The surface in question is made of short helices, with strands and loops alongside, and belongs to a putative ArsR-family transcriptional regulator from Actinoplanes. Every structure and every change in binding described here is a computer's prediction, not a laboratory observation.

The target, possibly one domain of the full protein: MPSGSMSMEIVAPEEARPSQRAATEDASRPSLVLSIIARAGGVTLMRGPVEAERAGVIAGMFKALGDPVRLRLLSMIASAPEGEICVCDLSGEFPLTGPTISHHLRILREAGLVDCDRRGTWVYYRSVPDTLTLLADVLDVT

The starting design, a 65-residue minibinder: PNISPDQFFALAGDEIFDDMPESWDDEDKKKVLKLFKKVLKENNISESILSQLLKDWDEFMKELQ

Predicted starting complex, target first:
């Protein structure tokens, strides 16, 4: 249930410009993940040298996870009992400010590791299993 | 007067941090501050919420170091 007034009237006559405004088509999120998979999917380090462009994409995904806060955020999102979690619940688990949490979540989202959607004044996050599988394949030693 | 500071940053974060690199130099920090102020003006934020948003922002900028 929304805790605020229905009028988000403090929002300018035009919308607040959240990330979901740019996604007029329902496929914008899958397009990002599909692009990542196309550029860096099917790579396993033990099967041979990785060419530079793919290495760059893959390194970016690992760099997004190479931060303790971001790893914990992803863990909380991925293990959420409902398969998704509200930003407000994530913020409550960290002694971090809203901008810091938002910054880290953006980094994870741009790497294709999480996805979000807006429901009124609430923003919900979920993990992206295809991207996680990509990274597991990279490190596969079988 | 109904959104919390956390809701504000969750809703506006992509606009504020649009096209920002993961590692920020001083010019990046100036750019993001300008975007933050722009979003605050565009949404006519109440004085009570504004004070907390500015405090959270200052703390965030300190954490970037």
């Amino acid at each position: 249930m929304p805790s605020g007034s229905m009028s988000m009237e403090i929002v300018a006559p035009e919308e607040a410009r959240p990330s979901q405004r740019a996604a007029t088509e329902d496929a914008s999120r899958p397009s990002l993940v599909l692009s990542i998979i196309a550029r860096a999917g099917g790579v396993t380090l033990m099967r041979g040298p990785v060419e530079a462009e793919r290495a760059g994409v893959i390194a970016g995904m690992f760099k997004a996870l190479g931060d303790p806060v971001r790893l914990r955020l992803l863990s909380m999102i991925a293990s959420a009992p409902e398969g998704e979690i509200c930003v407000c619940d994530l913020s409550g688990e960290f002694p971090l400010t809203g901008p810091t949490i938002s910054h880290h979540l953006r980094i994870l989202r741009e790497a294709g590791l999480v996805d979000c959607d807006r429901r009124g004044t609430w923003v919900y996050y979920r993990s992206v299993p295809d991207t996680l599988t990509l990274l597991a394949d990279v490190l596969d030693v079988t | 007067p109904n959104i919390s500071p956390d809701q504000f940053f969750a809703l506006a974060g992509d606009e504020i941090f649009d096209d920002m690199p993961e590692s920020w130099d001083d010019e990046d920090k100036k750019k993001v501050l300008k975007l933050f102020k722009k979003v605050l003006k565009e949404n006519n934020i109440s004085e009570s919420i504004l004070s907390q948003l500015l405090k959270d922002w200052d703390e965030f900028m300190k954490e970037l170091q």

This design cannot be placed on the target with confidence, and it is our first running best. All edits are to the binder.

Q: N44 lies in a binder loop, with no contacts we can trust. True or false: compared with the running best, N44->D changes predicted binding very little.

A: True. The added negative charge leaves the binder's placement just as uncertain, and the edit is set aside.

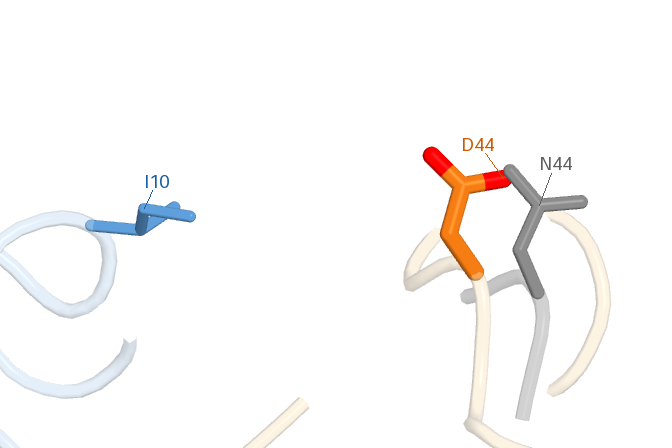
N44->D near target I10, with the old side chain gray, the new one orange and target residues blue. In every panel, a dashed line is a polar contact in that particular model; the text goes by what most predictions agree on, which may be fewer bonds.

Q: E63, in the binder's third helix, also has no known partner. Is E63->L bad news for predicted binding?

A: No, it is neutral news. The leucine only grazes target T100, apparently too little contact to matter, and we do not keep it.

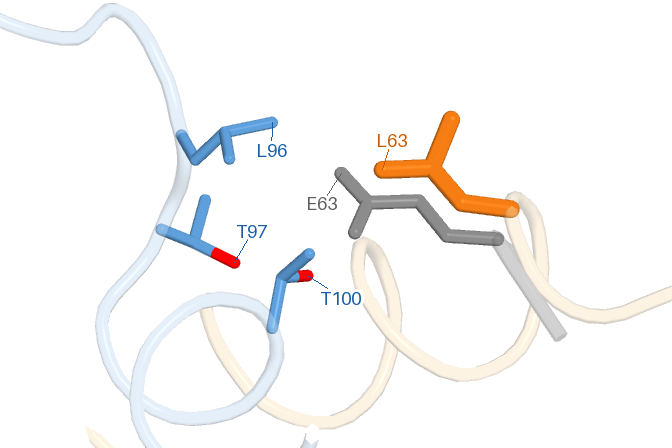
E63->L with target L96, T97 and T100.

Q: P1 opens the binder chain and D58 sits in its third helix, neither with reliable contacts. Does the P1->Q/D58->E variant gain or lose predicted affinity?

A: Neither; it stays about level. The binder still has no settled position, so we leave both edits behind.

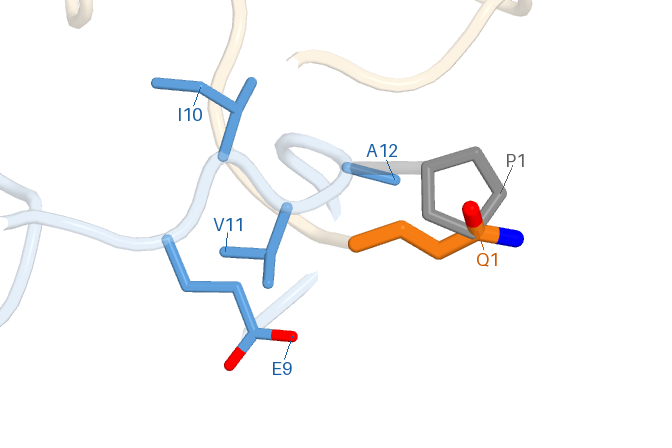
P1->Q with target E9, I10, V11 and A12.

Q: I3 is in the binder's opening loop, its partners likewise unknown. Could I3->P cost the binder some of its modelled grip?

A: No, the grip stays much as before. Proline restricts the backbone, but no dependable docking emerges, and the starting design remains the running best.

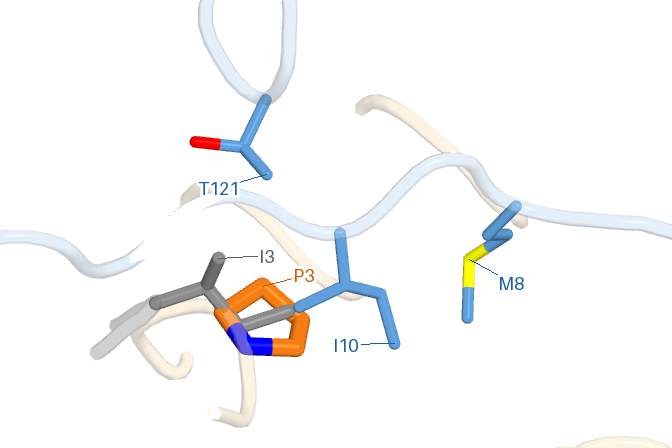
I3->P with target M8, I10 and T121.

Q: F60, in the binder's third helix, has no established contacts. Is the F60->Y variant predicted to bind less or more avidly than the running best?

A: Far more avidly. Y60 packs against target P99, T100 and H103 and hydrogen-bonds to H103. An aromatic ring with a polar group plausibly suits this patch, where a nonpolar proline sits beside polar side chains. This variant becomes the running best.

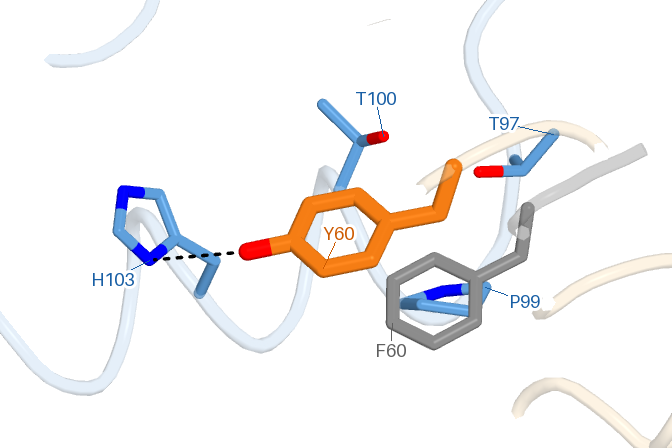
F60->Y with target T97, P99, T100 and H103.

Q: N2, in the binder's opening loop, just brushes target E14. Would N2->D give us a better binder by prediction?

A: No, an equivalent one. D2 has no lasting contact, while binder D56 comes to rest on target T97. So faint a touch probably offered little to lose, and the edit is dropped.

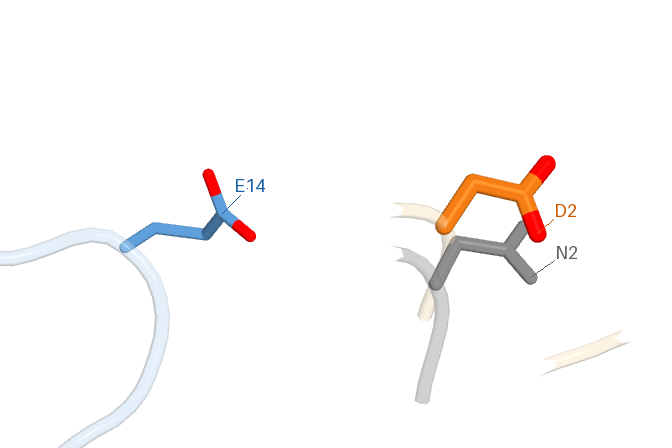
N2->D with target E14.

Q: In the binder's first helix, Q7 hydrogen-bonds to the backbone of target T121, and D18 forms a salt bridge with target R106. True or false: Q7->S/D18->Q changes predicted binding very little.

A: False; it deteriorates. S7 only skims target V87 and T121, and Q18 holds nothing steadily, although binder D6 now packs against target G98. Serine may be too short for the hydrogen bond, and glutamine lacks the charge for a salt bridge. We cannot divide the blame, and neither edit is kept.

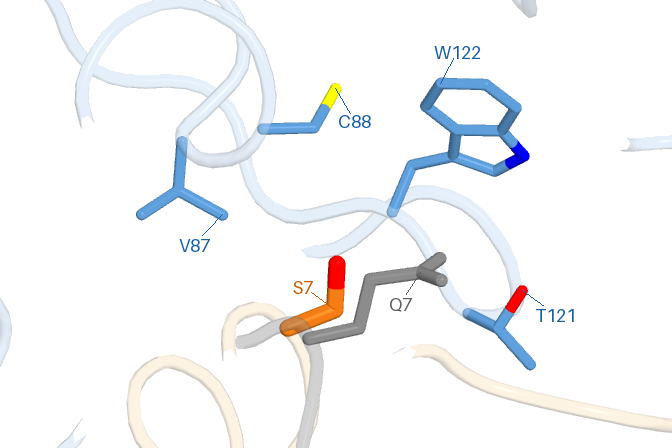
Q7->S with target V87, C88, T121 and W122.

Q: F17, in the binder's first helix, lies against target P99, S102, H103 and R106. Binder Y60 covers P99, T100 and H103, with its hydrogen bond to H103. Is F17->M/Y60->W bad news for predicted binding?

A: No, it makes little difference. M17 retains only P99 and H103, and W60 keeps the packing without the hydrogen bond. Binder D14 and D56 gain packing on target R106 and T97 respectively, while binder A10 loses a backbone hydrogen bond to target S102.

Gains may offset losses, but the bond to H103 looks dispensable in this combination. The running best keeps F17 and Y60.

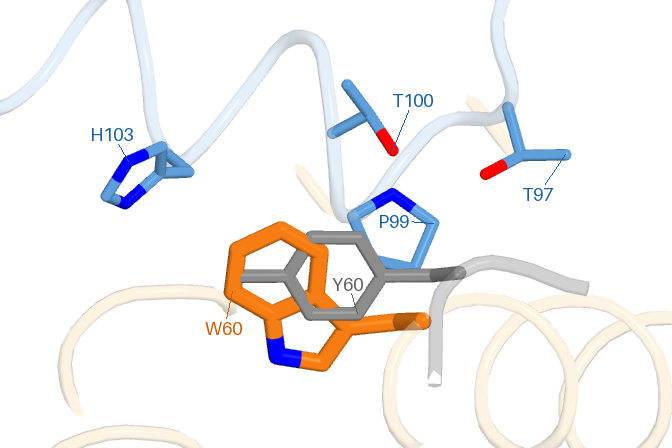
Y60->W with target T97, P99, T100 and H103.

Q: D6, in the binder's first helix, packs against target S91 and hydrogen-bonds to it, while the binder's loop residue N44 has no regular partner. Does D6->Y/N44->D gain or lose predicted affinity?

A: It gains affinity. Y6 spreads across target S91, T97 and G98 and hydrogen-bonds to the backbone of L96. Binder L11 picks up target T121, and D56 replaces E59 as a binder contact on target T97.

Glycine leaves room for a ring to lie close to the target's backbone, and D44 makes no steady contact, so the tyrosine is the likelier contributor. This variant does not separate the two, however, and both pass into the new running best.

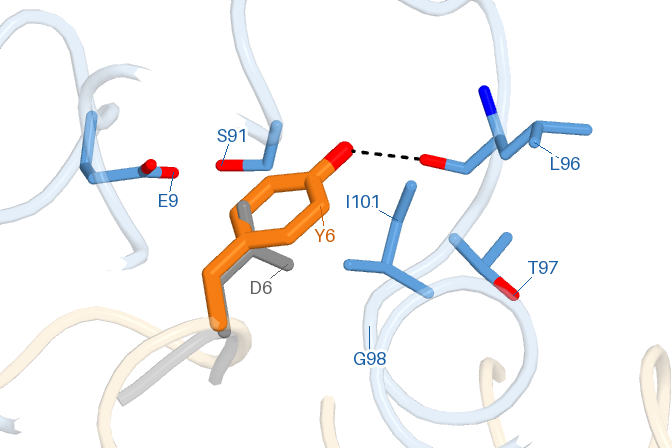
D6->Y with target E9, S91, L96, T97, G98 and I101.

Q: D14, in the binder's first helix, forms salt bridges with target R106 and R109. Could D14->Y cost the binder some of its modelled grip?

A: Yes, the grip loosens greatly. Y14 finds no stable contact. Two neighbouring arginines make a strongly positive patch, and a bulky neutral ring presumably cannot replace the carboxylate that paired with both. D14 stays.

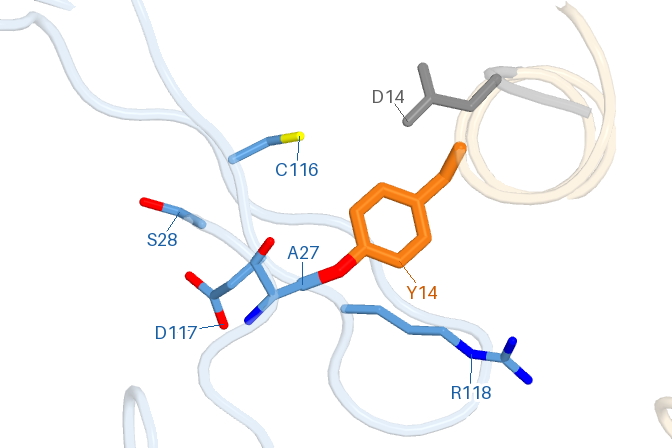
D14->Y with target A27, S28, C116, D117 and R118, the old binder laid onto the new pose.

Q: S4, in the loop just before the binder's first helix, lightly touches target C88. Is the S4->A variant predicted to bind less or more avidly than the running best?

A: Less avidly. A4 has no persistent contact, and the binder shifts. Its Y6 moves onto target V87 and C88, giving up T97, G98 and the hydrogen bond to the L96 backbone. Serine often caps the start of a helix, so losing its hydroxyl may unsettle this one, though that is an inference. We retain S4.

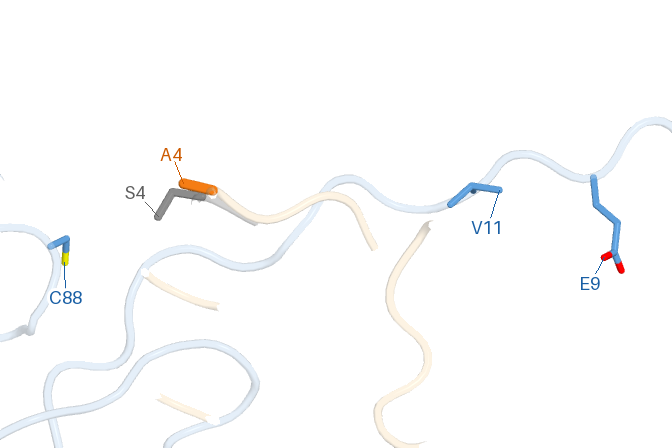
S4->A with target E9, V11 and C88.

Q: G13, in the binder's first helix, makes no steady contact with the target. Would G13->Q give us a better binder by prediction?

A: Yes, a better one. Q13 hydrogen-bonds to target S102, including its backbone, and to R109 and Y125, while packing against R106. Binder Q7 regains its bond to the target's T121 backbone, and binder A10 loses its backbone bond to S102.

A neutral amide can both donate and accept hydrogen bonds, which seems to suit this polar recess, and glutamine also favors a helix more than glycine does. The variant takes over as the running best.

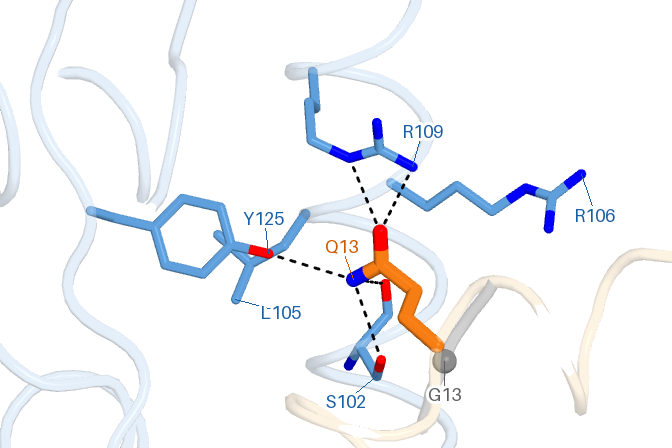
G13->Q with target S102, L105, R106, R109 and Y125.

Q: F9, in the binder's first helix, rests on target G98 and P99, and its backbone hydrogen-bonds to target S102. True or false: F9->H changes predicted binding very little.

A: False; it deteriorates sharply. Yet H9 keeps the same contacts, and the only one lost is between binder L11 and target T121, which hardly explains so large a fall. Perhaps the smaller, more polar ring is poorly suited to burial against glycine and proline. F9 remains.

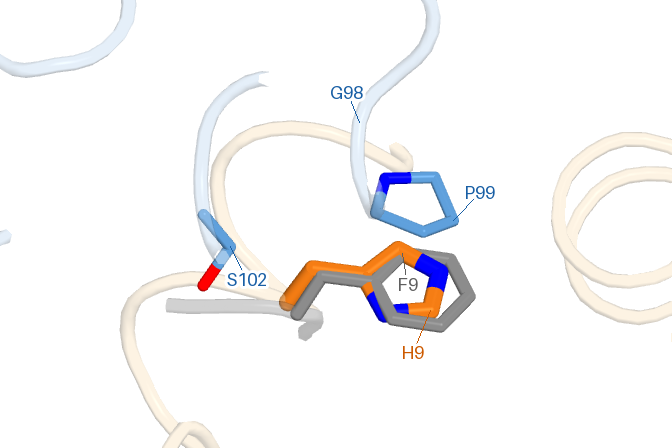
F9->H with target G98, P99 and S102.

Q: Binder Y6 covers target S91, T97 and G98 and bonds to the L96 backbone. Is Y6->G bad news for predicted binding?

A: Yes, binding suffers badly. G6 makes only glancing contact with target V87 and G98, and binder Q7 loses its bond to the target's T121 backbone. This supports a real role for the tyrosine, although glycine may also weaken the helix. We keep Y6.

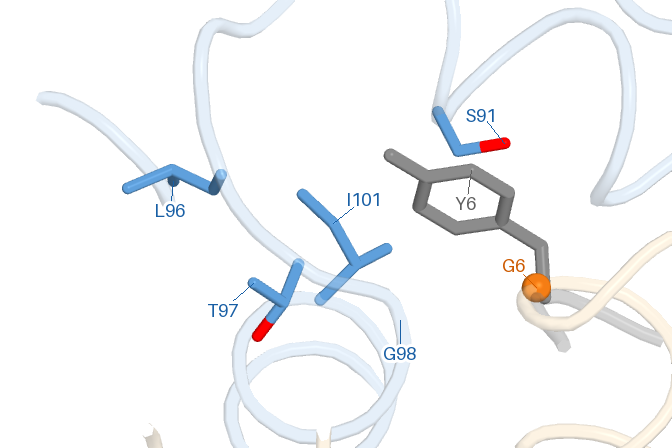
Y6->G with target S91, L96, T97, G98 and I101.

Q: Binder Q13 bonds to target S102, R109 and Y125 and leans on R106. Does Q13->R gain or lose predicted affinity?

A: It loses a great deal, and the binder can no longer be placed reliably. A longer, positive side chain would probably crowd the recess and be repelled by R106 and R109. That fits a site where glycine is tolerated and glutamine does better, so Q13 stays.

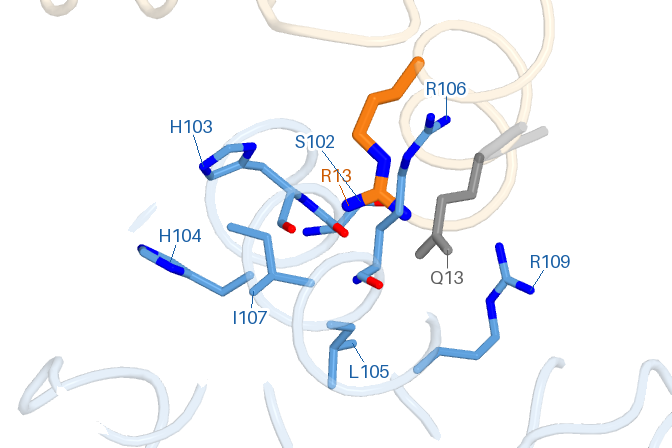
Q13->R with target S102, H103, H104, L105, R106, I107 and R109, the variant laid onto the earlier design's pose.

Q: I45, in a binder loop, packs against target T121. Could I45->Y cost the binder some of its modelled grip?

A: Yes, the grip loosens. Y45 packs against target R118 and T121 and hydrogen-bonds to R118 and the G120 backbone, while binder E63 gains a bond to target T100. But binder I3 and L11 both lose hold of T121. The large ring may disrupt a nonpolar cluster worth more than the new bonds, and the edit is not kept.

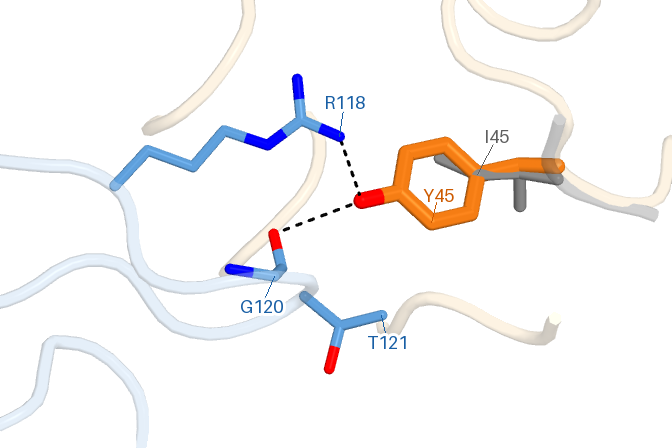
I45->Y with target R118, G120 and T121.

The best design overall therefore carries D6->Y/G13->Q/N44->D/F60->Y. It is predicted to bind far better than the start, with a confidently modelled interface.

Its sequence: PNISPYQFFALAQDEIFDDMPESWDDEDKKKVLKLFKKVLKENDISESILSQLLKDWDEYMKELQ

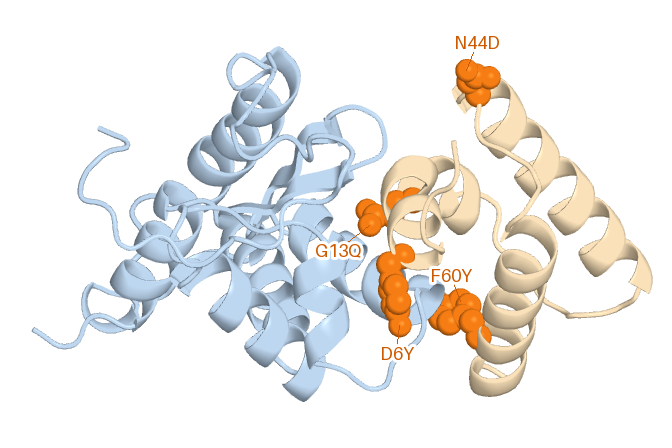
The whole final complex, with the target pale blue, the binder pale orange and side chains that differ from the start as orange spheres.

For this target, the predictions favor aromatic rings along the stretch from S91 to H103. The binder's first helix supplies Y6 over T97 and G98, F9 over G98 and P99, and F17 over P99 and H103. Its third helix adds W57 on P99 and Y60 on P99, T100 and H103. Methionine at 17 and tryptophan at 60 are tolerated together.

Beside target R106 and R109, the predictions favor a neutral amide at binder position 13 and an acid at 14, with D18 also pairing with R106. Around target T121, they favor the aliphatic side chains of binder I3, L11 and I45, together with the hydrogen bonds of Q7. Serine at binder position 4 appears to help hold the pose.

They argue against a positive charge at binder position 13, trading the acid at 14 for a ring, histidine at 9, stripping the side chain from 6, and changing Q7 and D18 together to serine and glutamine. They also disfavor tyrosine at 45, where added contacts come at the expense of the packing already around the target's T121.